Minibinder variants against a Streptosporangiaceae LuxR-type protein

A methionine at the very tip of the target chain marked this site, touching both a helix and the strand of an 81-residue minibinder. The target was an HTH luxR-type domain-containing protein from Streptosporangiaceae. All structures were modelled, and all binding effects were predicted from them rather than measured.

Target sequence: MRMRTVVHSSVLDDDVKAARLRELHAAGDLHRVIDEQVQQLLVFDHAVAFLRITPVAYSPGALVIRQQSLITALIDLFELTWSRAREVTEPTPRLTPREREVLALMAEGRSNGAIAGALSITEAAVGKHVASLFAKLELPATQDDNRRVLAVLAHLRGTAR

Starting binder: EEERRERYKKEIEKIRKRLKKNGKGSAAEEKKDLRAMVELARAVLDDDDDDEDLVDELVDLFTMFIENFFGSESVMVVVEP

Computed backbone of the complex, before any changes:
């Protein structure tokens, strides 16, 4: 039995869950992640679907679907969603807790010296964290941009993970 | 019919108890539960598709599996034949 799964990317915030999904993926049960919410759906044998619905009084909150035209439509929805999702083996570099603290203080407008004081570490250590978080946010040193500004924008948009 | 229904209910409960033990086995062992659930669902739906209580228990079992196994309600899975 082999399965393909698309799951919301928030599952990767839990290291234990992420490791399990990557283990399954490496074993041949392919997993992808997507940044938008998806309807909970399970289809098996191209013959039966379990579809999550909003619970109503006395309802268990899911439908069992066996009508073939509906199953075909649900598989088509899955394939579209699958095509938009990214593979779980693609590393999404994550900021360490210290790097997140540094980025948050940077977003308050603090200098590296002020950040060092606030965190009781050296300015050299702050510089290392800043360099590391720039690399993880894919902000290379170029003549055309200000990496500090771009990192703060990523933080404020909630895209600095 | 009555014996068959009781057998299905016992099998559902057996799987439910394994799912409640969270994190005891490898992902491969938990996948064996999914295989058992798929086979059980095929048997129940082929034999007793009008038994609303039994079908509801299947639905609850799959909902519990999805939440425990994937850790998210936002998930789509296709199991290949």
């Amino acid at each position: 039995m082999r399965m393909r799964t698309v799951v919301h990317s928030s599952v990767l915030d839990d290291d234990v869950k992420a490791a399990r999904l990557r283990e399954l993926h490496a074993a041949g049960d392919l997993h992808r992640v997507i940044d938008e919410q998806v309807q909970q759906l399970l289809v098996f044998d191209h013959a039966v679907a379990f579809l999550r619905i909003t619970p109503v009084a006395y309802s268990p909150g899911a439908l069992v679907i066996r009508q073939q035209s509906l199953i075909t439509a649900l598989i088509d929805l899955f394939e579209l969603t699958w095509s938009r999702a990214r593979e779980v083996t693609e590393p999404t570099p994550r900021l360490t807790p210290r790097e997140r603290e540094v980025l948050a203080l940077m977003a308050e407008g603090r200098s590296n010296g002020a950040i060092a004081g606030a965190l009781s570490i050296t300015e050299a250590a702050v510089g290392k964290h800043v360099a590391s978080l720039f690399a993880k946010l894919e902000l290379p040193a170029t003549q055309d941009d200000n990496r500090r500004v771009l990192a703060v924008l990523a933080h404020l948009r909630g895209t600095a993970r | 019919e009555e014996e068959r229904r009781e057998r299905y209910k016992k099998e559902i409960e057996k799987i439910r108890k394994r799912l409640k033990k969270n994190g005891k086995g490898s992902a491969a062992e938990e996948k064996k539960d999914l295989r058992a659930m798929v086979e059980l669902a095929r048997a129940v739906l082929d034999d007793d598709d009008d038994d609303e209580d039994l079908v509801d228990e299947l639905v609850d079992l799959f909902t519990m599996f999805i939440e425990n196994f994937f850790g998210s309600e936002s998930v789509m899975v296709v199991v290949e034949p």

The binder's C-terminal strand paired with the target strands containing Arg4 and Val43, while its second and third helices covered the neighbouring surface.

1. Binder arginine 35 went to lysine and valine 79 to phenylalanine. Both had touched target Met1, the valine also reaching Phe44 from the strand. The prediction: a better binder, which became the running best. Lys35 stayed against target Met1, while Phe79 added Met3. The ring may have filled this hydrophobic patch more fully, though neither change was tested alone.

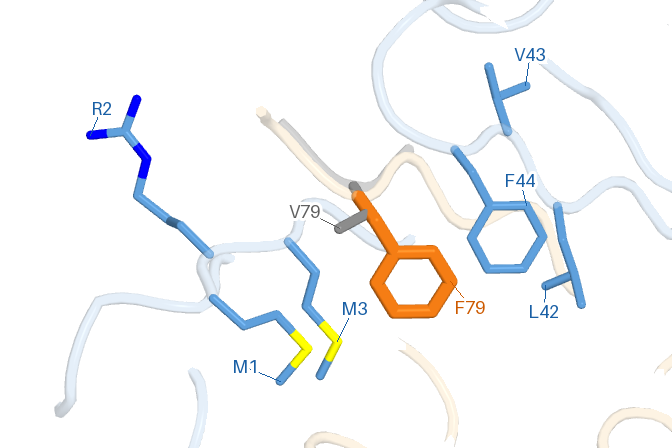
Valine 79 to phenylalanine near target Met1, Met3 and Phe44, with the old side chain gray, the new one orange and target residues blue. Only one of the repeated predictions is pictured each time, with dashes for its possible hydrogen bonds; some don't hold up in repeat predictions, and the text doesn't count them.

2. Binder phenylalanine 70, in the third helix against target Thr5, Val7 and Leu21, went to leucine, and valine 77, on the strand against target Met3, Thr5 and Leu42, to methionine. The computed verdict was neutral, and neither was kept. Leu70 lost target Thr5 and Met77 lost Met3, but the remaining hydrophobic contacts apparently sufficed.

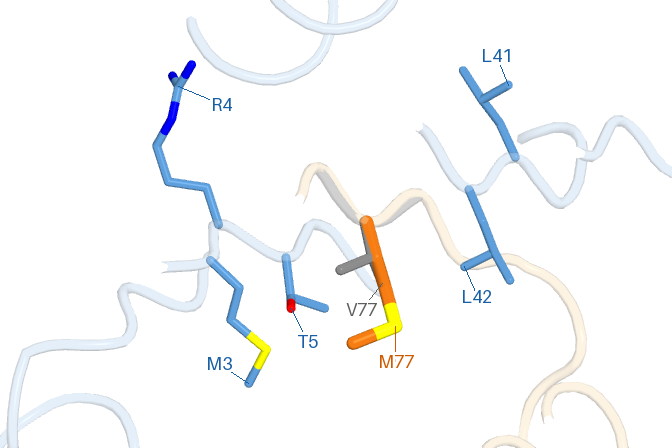
Valine 77 to methionine, with target Met3, Thr5 and Leu42.

3. Binder phenylalanine 70, beside target Thr5, Val7 and Leu21, went to tyrosine. The predicted interaction benefited, and this variant became the running best. Tyr70 held those contacts, reached target His31, and hydrogen-bonded to Thr5 and His31. Its hydroxyl probably satisfied the polar side of the pocket while its ring still covered the nonpolar side.

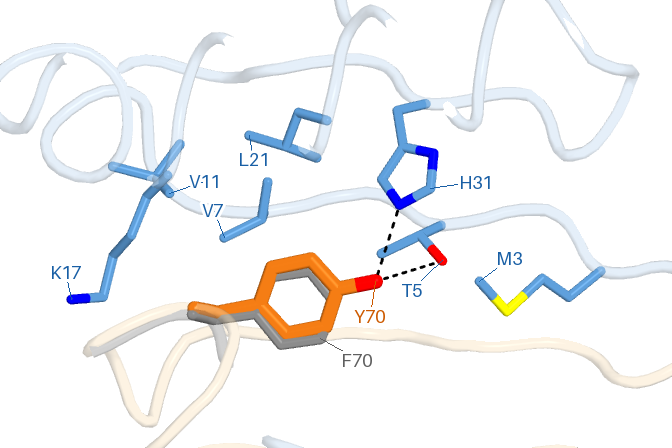
Phenylalanine 70 to tyrosine, with target Thr5, Val7, Leu21 and His31.

4. Binder glutamate 73, a loop residue salt-bridged to target Arg52, went to proline, and valine 78, against target Val43 and Phe78, to aspartate. Modelling suggested that the binder retained its affinity, and the running best stood. The Arg52 bridge disappeared, while Asp78 formed one with target Arg4 but sat near the like-charged target Glu79. These effects may have cancelled.

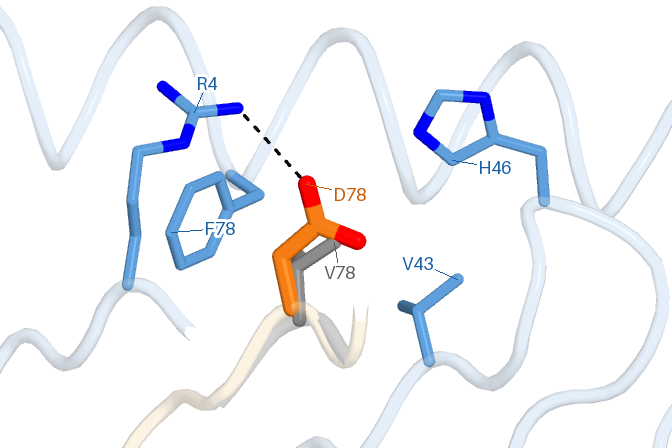
Valine 78 to aspartate, with target Arg4, Val43 and Phe78.

5. Binder threonine 63, which grazed target Gln40 and Arg52 from the third helix, went to valine. The change was predicted to destabilize the complex and was dropped. Val63 leaned on target Arg52, and binder Ala27 lost contact with the target helix carrying Arg20. A methyl group in place of a hydroxyl perhaps suited the polar neighbours poorly.

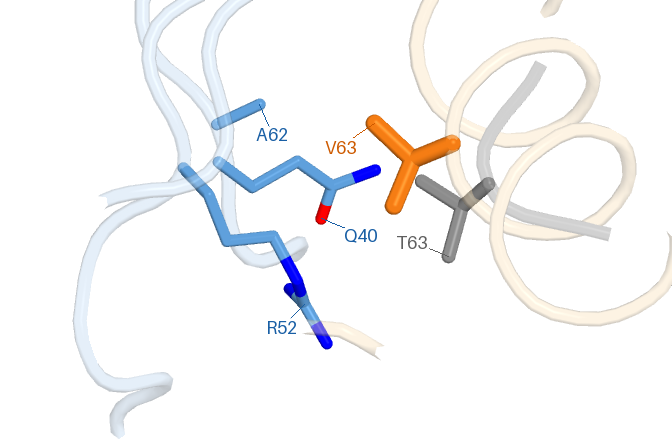
Threonine 63 to valine, with target Gln40, Arg52 and Ala62.

6. Binder leucine 45, in the second helix against target Val48 and Phe50, went to alanine, and serine 74, a loop residue hydrogen-bonded to target His8, Gln37 and Val38, to aspartate. The prediction: no change in binding, so neither was adopted. Ala45 lost target Phe50, and Asp74 gave up the serine's hydrogen bonds. The contacts did not explain why this cost so little.

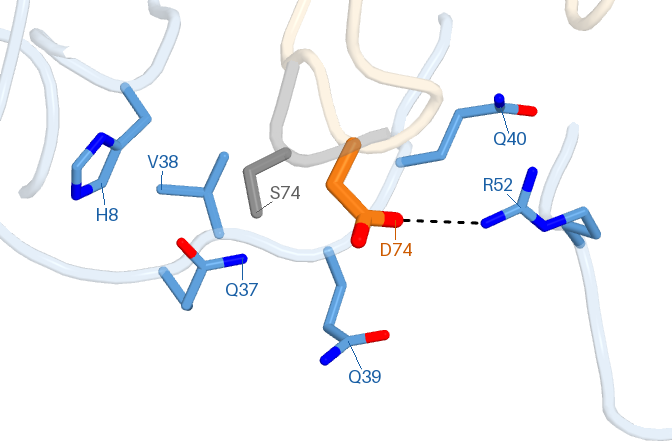
Serine 74 to aspartate, with target His8, Gln37 and Val38.

7. Binder phenylalanine 69, lying against target Arg20 and Leu24 from the third helix, went to tryptophan. The computed verdict was a loss, and phenylalanine stayed. Trp69 made the same contacts, but binder Ala27 parted from target Glu23 and Leu24. The bulkier ring may have disturbed the neighbouring helix without gaining anything itself.

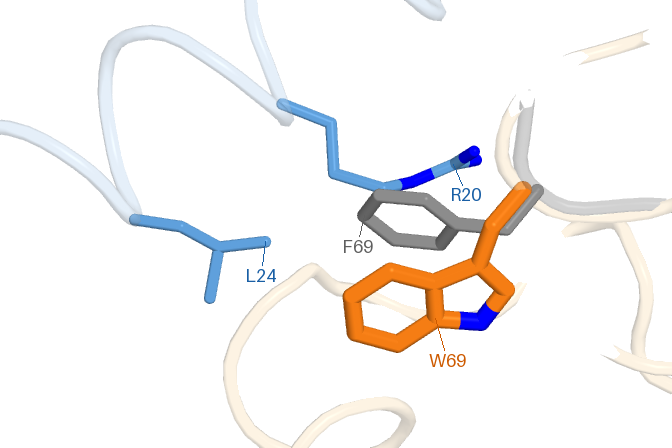
Phenylalanine 69 to tryptophan, with target Arg20 and Leu24.

8. Binder alanine 27 and valine 77 both went to leucine. The alanine had touched target Arg20, Glu23 and Leu24, and the valine Met3, Thr5 and Leu42. The predicted interaction was essentially unaffected, and the variant was set aside. Leu27 lost target Leu24, while Leu77 lost Met3 and Leu42. The strand's backbone pairing survived, which may explain the tolerance.

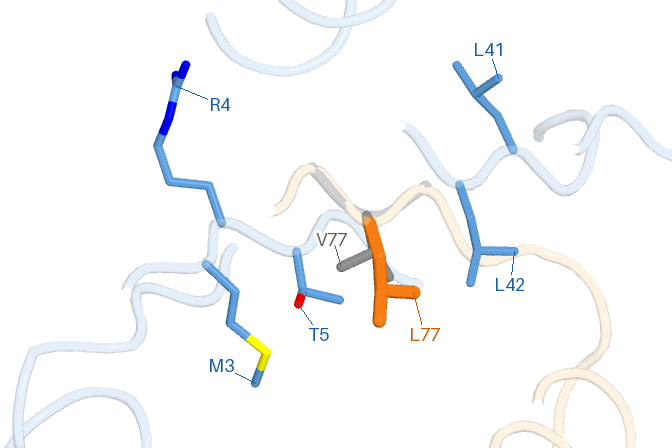
Valine 77 to leucine, with target Met3, Thr5 and Leu42.

9. Binder glutamate 73, paired with target Arg52, went to arginine, and serine 74, bonded to target His8, Gln37 and Val38, to threonine. In the model, affinity held about steady, and the running best remained. Arg73 kept only a backbone hydrogen bond to target Gln40, and Thr74 a bond to Gln37. This loop's side chains seemed to contribute little.

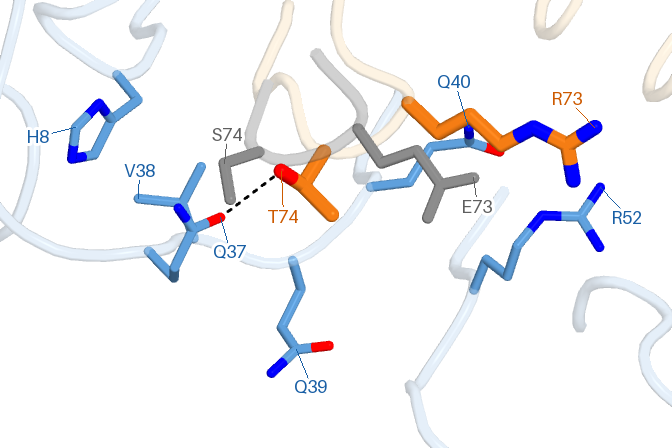
Glutamate 73 to arginine and serine 74 to threonine, with target His8, Gln37, Gln40 and Arg52.

10. Binder asparagine 68, in the third helix and only just within reach of target Lys17 and Arg20, went to lysine. This left the complex's predicted stability about the same and was not kept. Lys68 merely brushed target Lys17, probably too lightly for the like charges to matter.

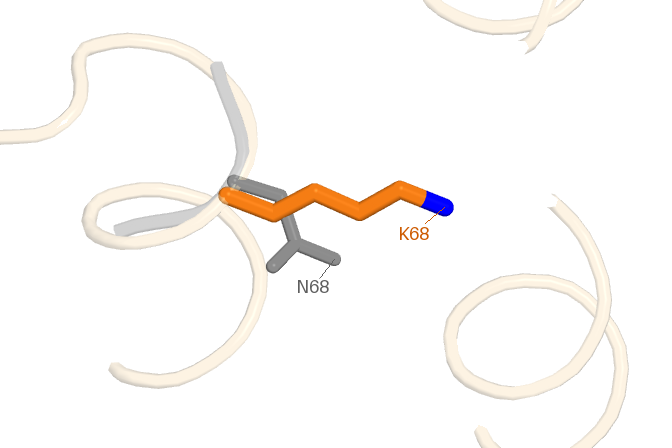
Asparagine 68 to lysine, with no target residue near enough to be drawn.

11. Binder lysine 31, which touched target Met1 and Leu24 from the second helix and formed a salt bridge with Asp29, went to arginine. The expected effect: no change in binding, so lysine stayed. Arg31 lost target Met1 but held Leu24 and the bridge, suggesting that either long, positive side chain could serve.

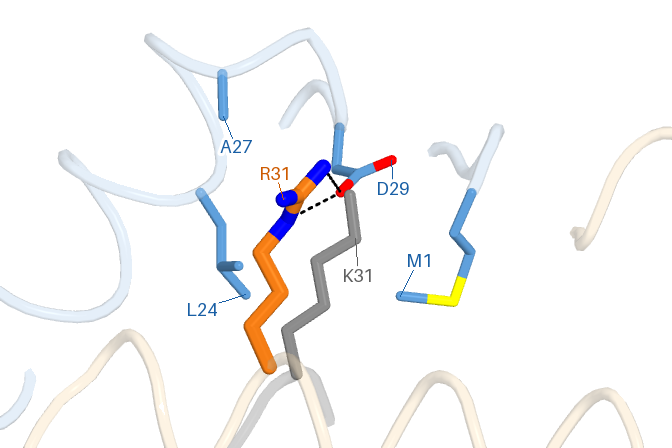
Lysine 31 to arginine, with target Met1, Leu24 and Asp29.

12. Binder tyrosine 70 went to glutamate and glutamate 80 to arginine. The tyrosine had nestled among target Thr5, Val7, Leu21 and His31; the glutamate, just past the strand, had a salt bridge to target Arg4 and a hydrogen bond to His46. The computed verdict was a large loss, and both were discarded. Glu70 kept the tyrosine's hydrogen bonds but lost target Val7 and Leu21, while Arg80 kept only its backbone pairing with Arg2. Charge in a partly hydrophobic pocket and the broken salt bridge could each have contributed.

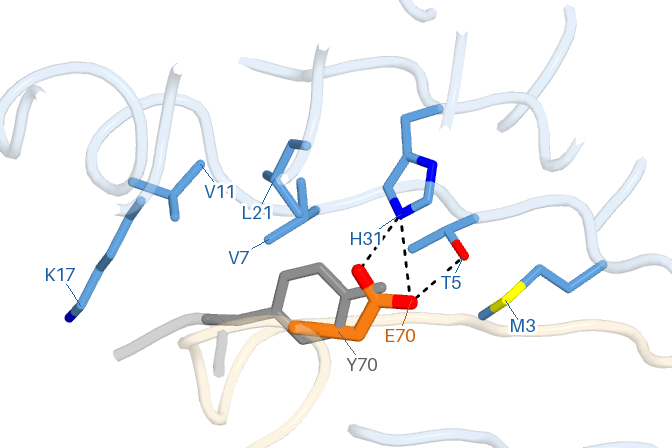
Tyrosine 70 to glutamate, with target Thr5, Val7, Leu21 and His31.

13. Binder valine 75, on the strand against target Val7, went to serine, and glutamate 80, the partner of target Arg4 and His46, to valine. Modelling suggested that the binder lost affinity, and the running best stood. Ser75 still touched target Val7, but Val80 engaged neither Arg4 nor His46. Those missing polar bonds were a plausible cause, though the less hydrophobic serine may have shared the blame.

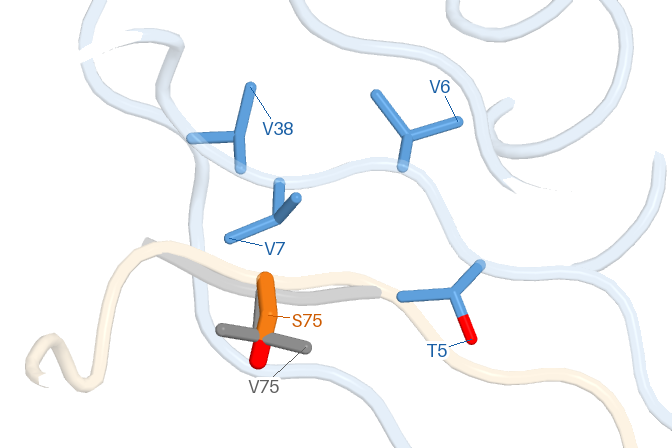
Valine 75 to serine, with target Thr5, Val7 and Val38.

14. Binder valine 38, in the second helix against target Met1, went to asparagine, and the terminal proline 81, against target Asp45, to lysine. The pair was predicted to destabilize the complex greatly and was dropped. Both contacts persisted, and Lys81 added a backbone hydrogen bond to target Asp45, so the contacts offered little explanation. One possibility was the cost of burying a polar amide beside the methionine.

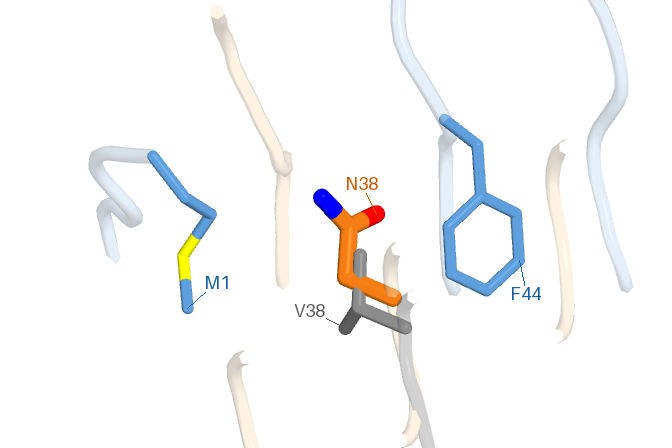
Valine 38 to asparagine, with target Met1 and Phe44.

15. Binder aspartate 50, a loop residue salt-bridged to target Arg66, went to tyrosine, and valine 59, in the third helix against target Phe50, to phenylalanine. The modelled interaction was largely unaffected, and neither was kept. Tyr50 lay against target Val64 and Arg66, while Phe59 added Arg52, Gly61 and Ala62. The wider coverage may only have offset the lost bridge and nearby contacts.

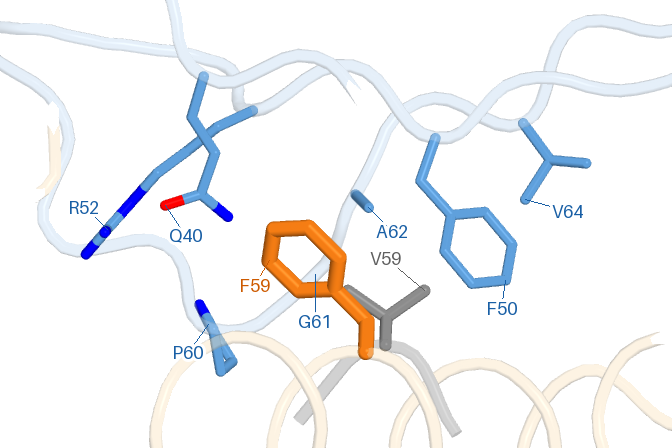
Valine 59 to phenylalanine, with target Phe50, Arg52, Gly61 and Ala62.

The best design overall was variant 3, predicted to bind better than the start. It carried arginine 35 to lysine, phenylalanine 70 to tyrosine and valine 79 to phenylalanine.

Final binder: EEERRERYKKEIEKIRKRLKKNGKGSAAEEKKDLKAMVELARAVLDDDDDDEDLVDELVDLFTMFIENFYGSESVMVVFEP

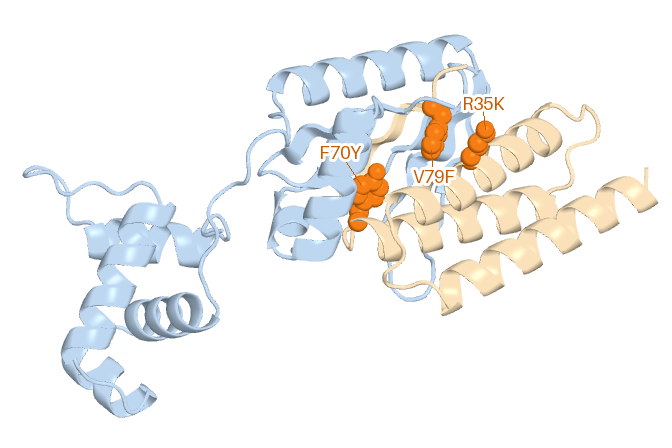
The final complex, with the target pale blue, the binder pale orange and side chains that differ from the start as orange spheres.

The predictions favored a binder with a hydrophobic strand at positions 75 to 79, paired with the target's backbone along both edges. The clearest preference was tyrosine at binder position 70, offering a ring to target Val7 and Leu21 and a hydroxyl to Thr5 and His31. Paired changes also supported phenylalanine at 79, against target Met1, Met3 and Phe44, together with lysine at 35, and argued for keeping binder Val38, Val75, Glu80 and Pro81. Binder position 31 accepted lysine or arginine, 77 accepted other hydrophobic residues, and 68, 73 and 74 were permissive.

The predictions disfavored valine at binder position 63, tryptophan at 69, and serine at 75 combined with valine at 80. They weighed most heavily against glutamate at 70 with arginine at 80, and asparagine at 38 with lysine at 81. Overall, they favored keeping hydrophobic patches covered by nonpolar groups and an acidic side chain beside target Arg4.